Designing a nanobody against a Chloroflexota nucleotidyltransferase domain

A phenylalanine marks this site, lying on a strand with an aspartate two places before it and a tyrosine two places after. A helix and several loops complete the surface. The target is a nucleotidyltransferase domain-containing protein from Chloroflexota, and the binder is a nanobody. All structures and binding effects here are computed predictions, not laboratory measurements.

Target sequence: MPSNTPKPSSHSVVIKSIDRARIEQAVEQYVARLRSEHPQIERVIWFGSWVNGLPSPGSDVDLCLIVSATDKPPRERVADFLPVGFPVGIDLFVYTREEFARLQEAHPGWHASIIAGREL

Starting nanobody: QVQLVESGGGLVQAGGSLRLSCAASGSSDFIQTMGWYRQAPGKQREVVATSYSTGLTNYADSVKGRFTISRDNDKNTVDLQMNNLKPEDTADYYCRAMTVDDDGGYAIYWGQGTQVTVSS

Residues are numbered sequentially along each chain, without an antibody numbering scheme. Every replacement is in the nanobody. Each trial is built on and compared with the template, meaning the best design up to that point.

Q: What does L56I in CDR2 do?

A: The modelled interface is essentially unchanged. Leucine rests against the target's L82, whereas isoleucine only grazes L82 and P83. The looser contact has no evident cost, and the template keeps leucine.

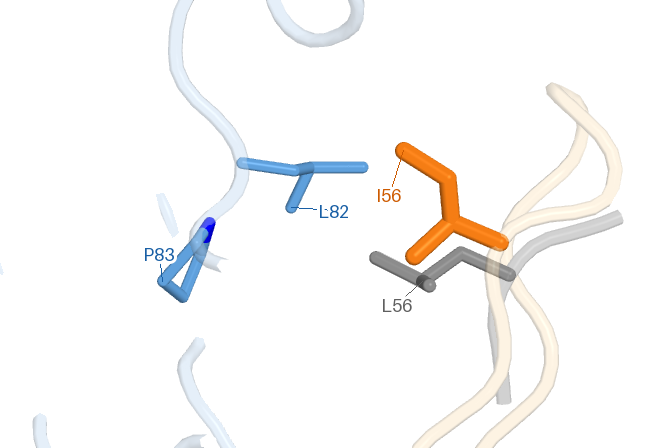
L56I beside the target's L82 and P83, with the old side chain gray, the new one orange and target residues blue. The close-ups each come from a single predicted structure, whose polar contacts are dashed; the description keeps to bonds found in a majority of the models.

Q: How does Q32E/V100W, in CDR1 and CDR3, fare?

A: The modelled interface deteriorates, and the pair is dropped. Q32 lies against the target's V78, which glutamate hardly reaches. Tryptophan extends valine's contact with the target's R75 to P74 and Y95, but the nanobody repositions, and its Y52 and Y106 lose their hydrogen bonds to the target backbone. Bulk at 100 or charge at 32 could be responsible.

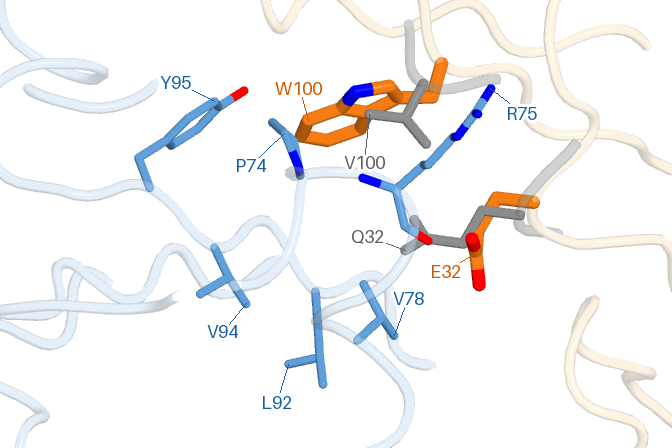
Q32E/V100W with the target's P74, R75, V78 and Y95.

Q: What happens with Y106L in CDR3?

A: The modelled interface deteriorates sharply, and tyrosine stays. It lies against the target's F93 and Y95 and hydrogen-bonds to the backbone of V94. With leucine, the nanobody cannot be placed reliably at all. Leucine is hydrophobic but has neither ring nor hydroxyl, which suggests that this spot needs more than a greasy side chain.

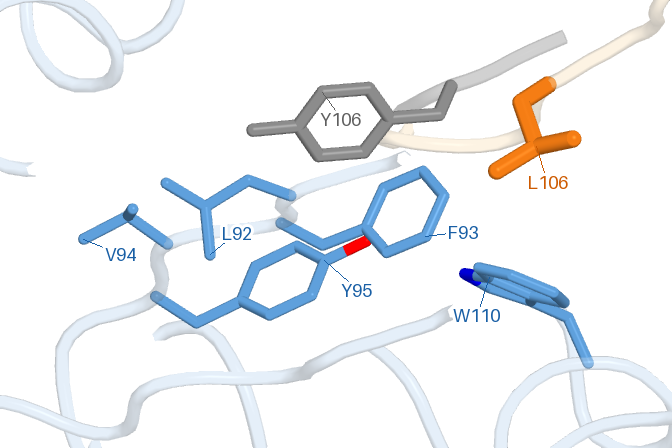
Y106L with the target's F93, V94 and Y95.

Q: What follows from N58F in CDR2?

A: A large improvement in the modelled interface follows, and F58 enters the template. Asparagine hydrogen-bonds to the backbone of the target's V88, while phenylalanine lies over V88 and G89. Covering this nonpolar loop is probably worth more than a polar bond that water could also supply. Elsewhere, the nanobody's Q32 gains a hydrogen bond to the target's L92 backbone, and the nanobody's R96 loses its salt bridge to the target's D60.

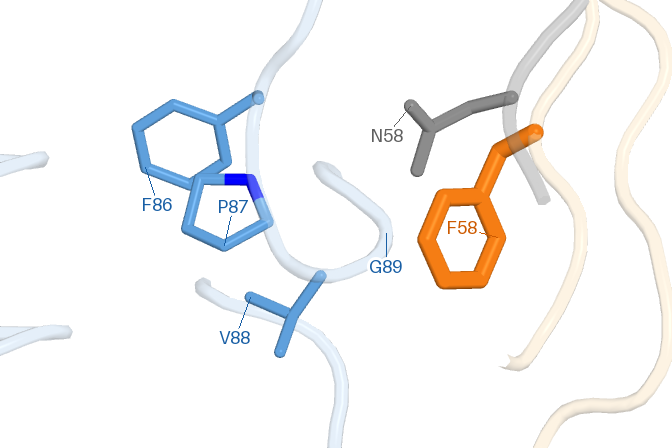
N58F with the target's F86, P87, V88 and G89.

Q: How does the design respond to M98L in CDR3?

A: The modelled interface improves, so L98 is carried forward. In the template, methionine contacts the target's F93, and leucine reaches both F93 and D91. A branched, less flexible side chain may sit more snugly on this strand.

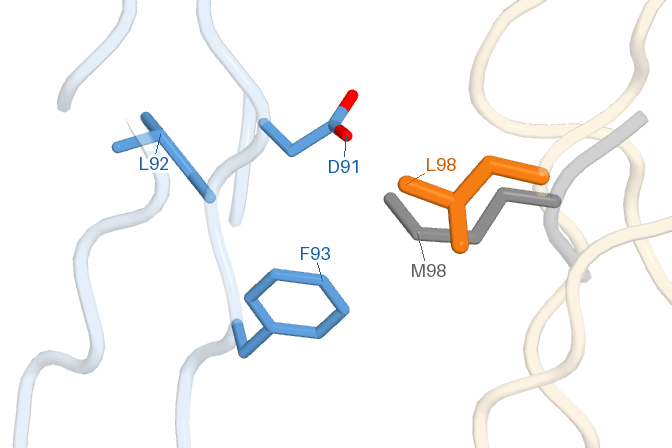
M98L with the target's D91, L92 and F93.

Q: What about T54I in CDR2?

A: There is no appreciable change in the modelled interface. Threonine and isoleucine both branch close to the backbone, and both meet the target's A79 and L82. The extra hydrophobic bulk finds no new partner, and T54 remains.

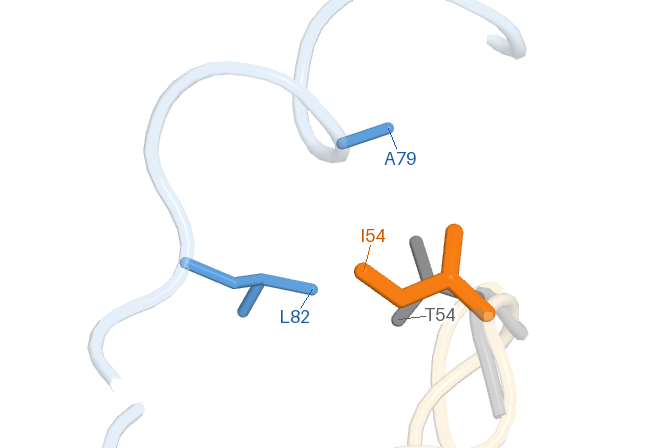
T54I with the target's A79 and L82.

Q: What is the effect of F30Q in CDR1?

A: The modelled interface deteriorates, so F30 is retained. Its ring rests on the target's R75, which glutamine only brushes. The nanobody settles differently, gaining hydrogen bonds to the target's R75 backbone and H107 but losing the one to L92, along with packing against G58 and I90. Arginine has a long hydrocarbon stem and a flat tip, which plausibly favor a broad nonpolar neighbor over an amide.

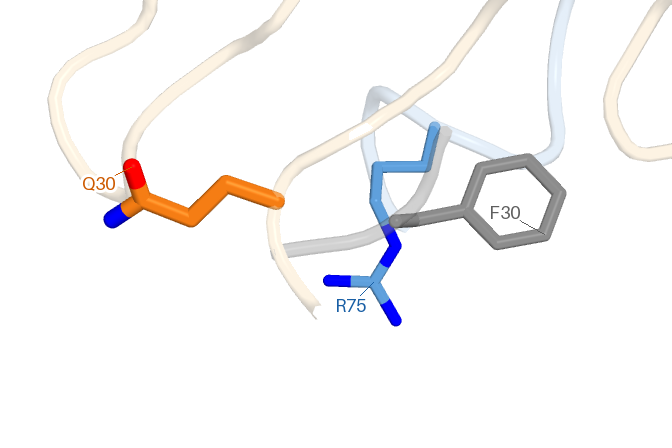
F30Q with the target's R75.

Q: What comes of D103E in CDR3?

A: The modelled interface holds level. Aspartate only skims the target's P74, and the longer glutamate skims P74 and E99. The charge is the same and neither makes a firm contact, so little appears to be at stake. The template keeps D103.

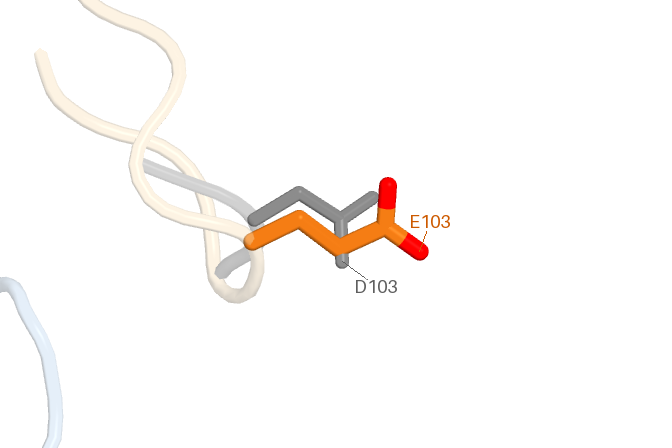
D103E, with no target residue near enough to be drawn.

Q: Where does Q32M/F58N, in CDR1 and CDR2, lead?

A: It leads to a severe deterioration of the modelled interface and is discarded. Methionine keeps the contact with the target's V78 but loses glutamine's hydrogen bond to L92. Asparagine gives up the ring's coverage of the target's P87, V88 and G89, instead touching F86 and bonding to its backbone. The nanobody's V47 also parts from the target's G58. Since N58F alone helps so much, its reversal is a likely cause, though Q32M may contribute.

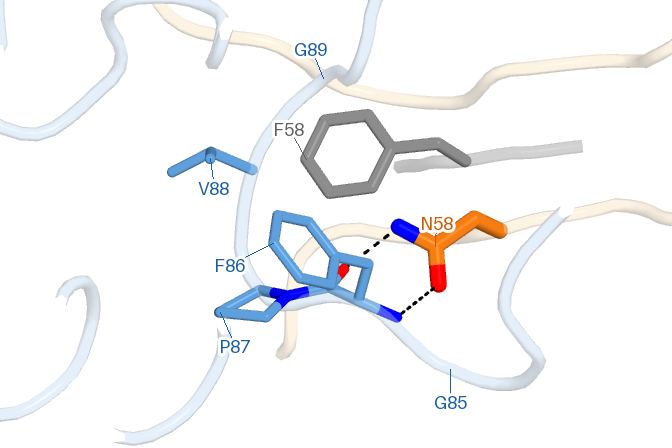
F58N with the target's F86, P87, V88 and G89.

Q: What does Y52W/G104A, in CDR2 and CDR3, bring?

A: The modelled interface improves, and both replacements join the template. Y52 contacts the target's L82 and I90 and hydrogen-bonds to the I90 backbone. Tryptophan gives up that bond but spreads across V78, L82, P83, I90 and L92, a hydrophobic patch suited to its wider ring. Alanine's methyl group settles against the target's P74, Y95 and E99, where glycine makes only glancing contact. Both changes add packing, and the credit cannot be divided between them.

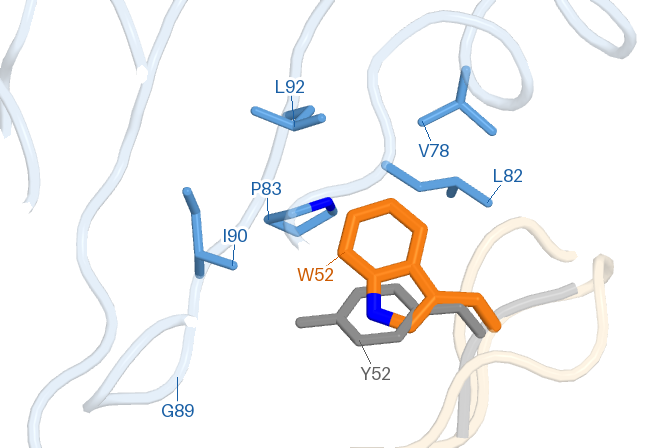
Y52W with the target's V78, L82, P83, I90 and L92.

Q: How does T54I/Y106T, in CDR2 and CDR3, turn out?

A: The modelled interface deteriorates greatly, and neither replacement is kept. I54 meets the same target residues as threonine, A79 and L82. T106 still touches the target's F93 but loses Y95 and the bond to V94, its hydroxyl presumably being on too short a side chain. The nanobody's W52 also loses the target's P83 and L92. T54I alone is neutral on an earlier template, which points to Y106T.

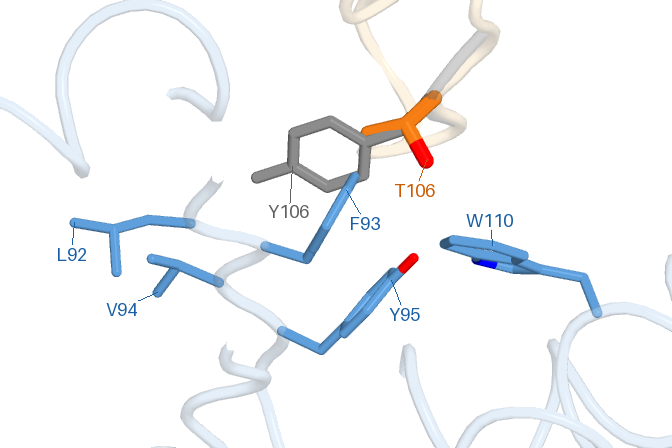
Y106T with the target's F93, V94 and Y95.

Q: What does S28L/F30W do in CDR1?

A: It leaves the modelled interface about where it is, and the template stands. Serine just brushes the target's R75, and leucine finds no lasting partner. Tryptophan rests on R75 as phenylalanine does, so the larger ring seems tolerated without adding anything.

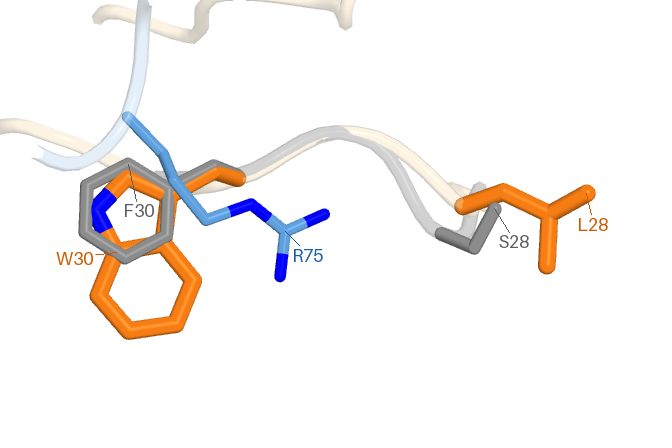
S28L/F30W with the target's R75.

Q: And F30M/D101G, in CDR1 and CDR3?

A: The modelled interface neither improves nor deteriorates, and the pair is not adopted. Methionine maintains the contact with the target's R75, suggesting that position 30 needs nonpolar bulk but not necessarily a ring. At 101, both aspartate and glycine merely graze the target's P74.

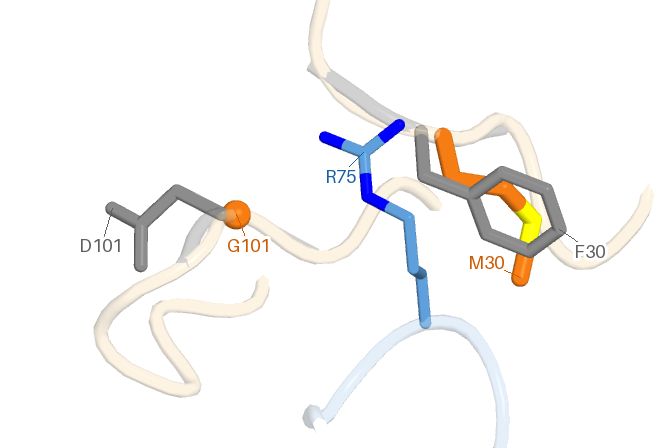
F30M/D101G with the target's R75.

Q: What results from L98S in CDR3?

A: The result is a deterioration of the modelled interface, so leucine stays. It covers the target's D91 and F93, while serine makes no consistent contact. The nanobody's Q32 also loses the target's V78 and L92, and its W52 loses P83. A small polar side chain probably leaves a gap that loosens the surrounding contacts.

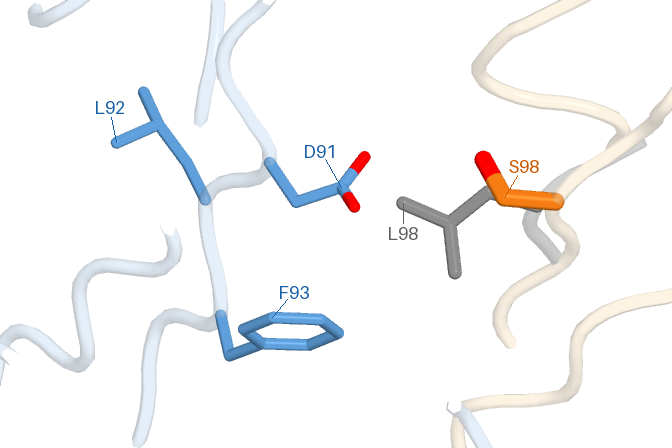
L98S with the target's D91, L92 and F93.

Q: How does D102I in CDR3 compare with the template?

A: The modelled interface is much the same. Aspartate forms a salt bridge with the target's R75, and isoleucine trades it for a faint touch on P74. The bridge may be worth little because water competes for both charges. D102 is kept.

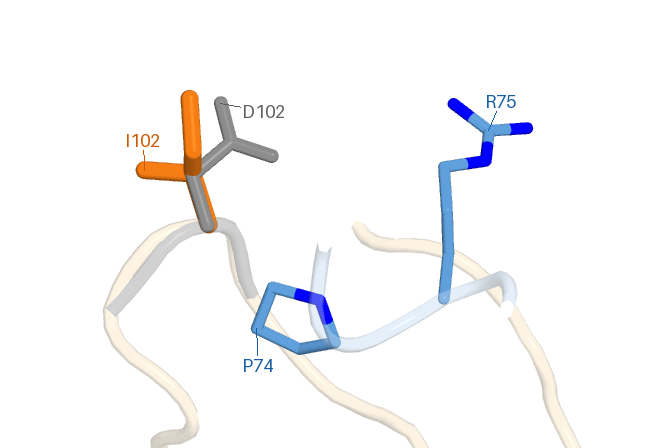
D102I with the target's P74 and R75.

Q: What happens with A104Y in CDR3?

A: The modelled interface deteriorates steeply, and alanine remains. Tyrosine keeps alanine's contacts with the target's P74, Y95 and E99, and even adds a hydrogen bond to E99 and another from its own backbone to Y95. These contacts do not explain the loss. One possibility is that the large ring crowds the site or strains the loop.

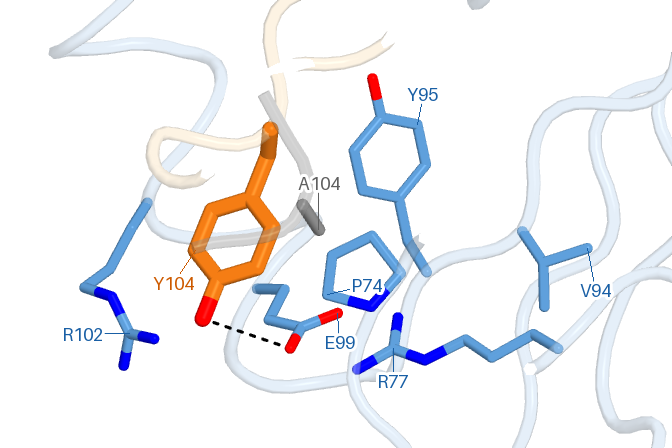
A104Y with the target's P74, Y95 and E99.

Q: What does Y106I in CDR3 do?

A: Here the modelled interface deteriorates by a wide margin, and Y106 is retained. Isoleucine contacts the target's F93 but loses Y95 and the hydrogen bond to V94. Farther off, the nanobody's W52 and L56 both lose the target's P83. As with leucine and threonine, a shorter side chain seems unable to replace tyrosine's combination of ring and hydroxyl.

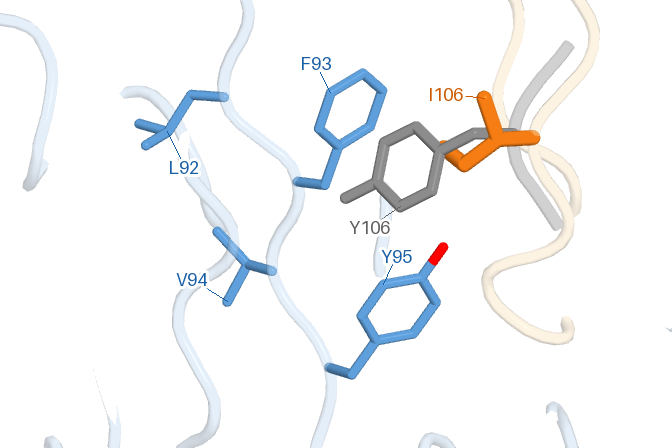
Y106I with the target's F93, V94 and Y95.

Q: How does L98F/Y106D in CDR3 fare?

A: The modelled interface deteriorates heavily, and the template is unchanged. L98 and Y106 together cover the target's D91, F93 and Y95, whereas the variant has no dependable placement from which to read contacts. Losing tyrosine could be enough, given the other trials at 106, so phenylalanine at 98 cannot be judged separately.

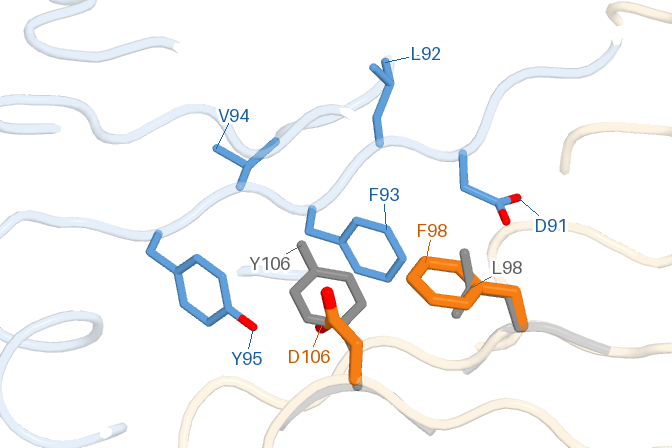
L98F/Y106D laid onto the template's pose, with the target's D91, F93, V94 and Y95.

The best design overall carries Y52W/N58F/M98L/G104A. Its modelled interface is confidently predicted and greatly improved over the start.

Final nanobody: QVQLVESGGGLVQAGGSLRLSCAASGSSDFIQTMGWYRQAPGKQREVVATSWSTGLTFYADSVKGRFTISRDNDKNTVDLQMNNLKPEDTADYYCRALTVDDDAGYAIYWGQGTQVTVSS

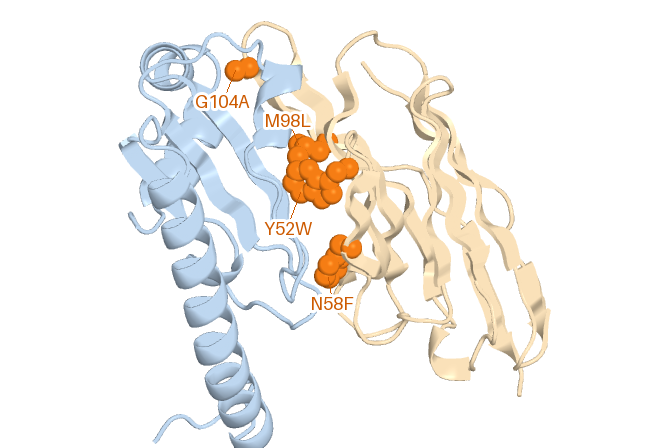
The whole final complex, with the target pale blue, the nanobody pale orange and side chains that differ from the start as orange spheres.

So what does this target want? Along its strand, the predictions favor tyrosine at nanobody position 106, lying against the target's F93 and Y95 and bonding to the V94 backbone. Beside it they favor leucine at 98 over methionine or serine. Over the target's P87 to G89 loop they favor phenylalanine at 58, the clearest gain from a single replacement. Tryptophan at 52, on the hydrophobic patch around the target's L82, and a small alanine at 104 are favored as a pair.

Position 30 does best in the models with a sizeable nonpolar side chain against the target's R75. The nanobody's Q32 bonds to the target's L92 backbone and is worth keeping, though it is only ever replaced alongside another residue. The nanobody's Y37 and R96 make polar contacts with the target's D60 and D91 respectively, but their importance is untested. Positions 28, 54, 56 and 101 to 103 appear tolerant of the replacements tried.

The predictions argue against shorter, nonaromatic side chains at 106, tyrosine at 104, serine at 98, glutamine at 30 and a return to asparagine at 58. They mostly reward well-fitted nonpolar packing, and extra contacts alone do not guarantee a better design.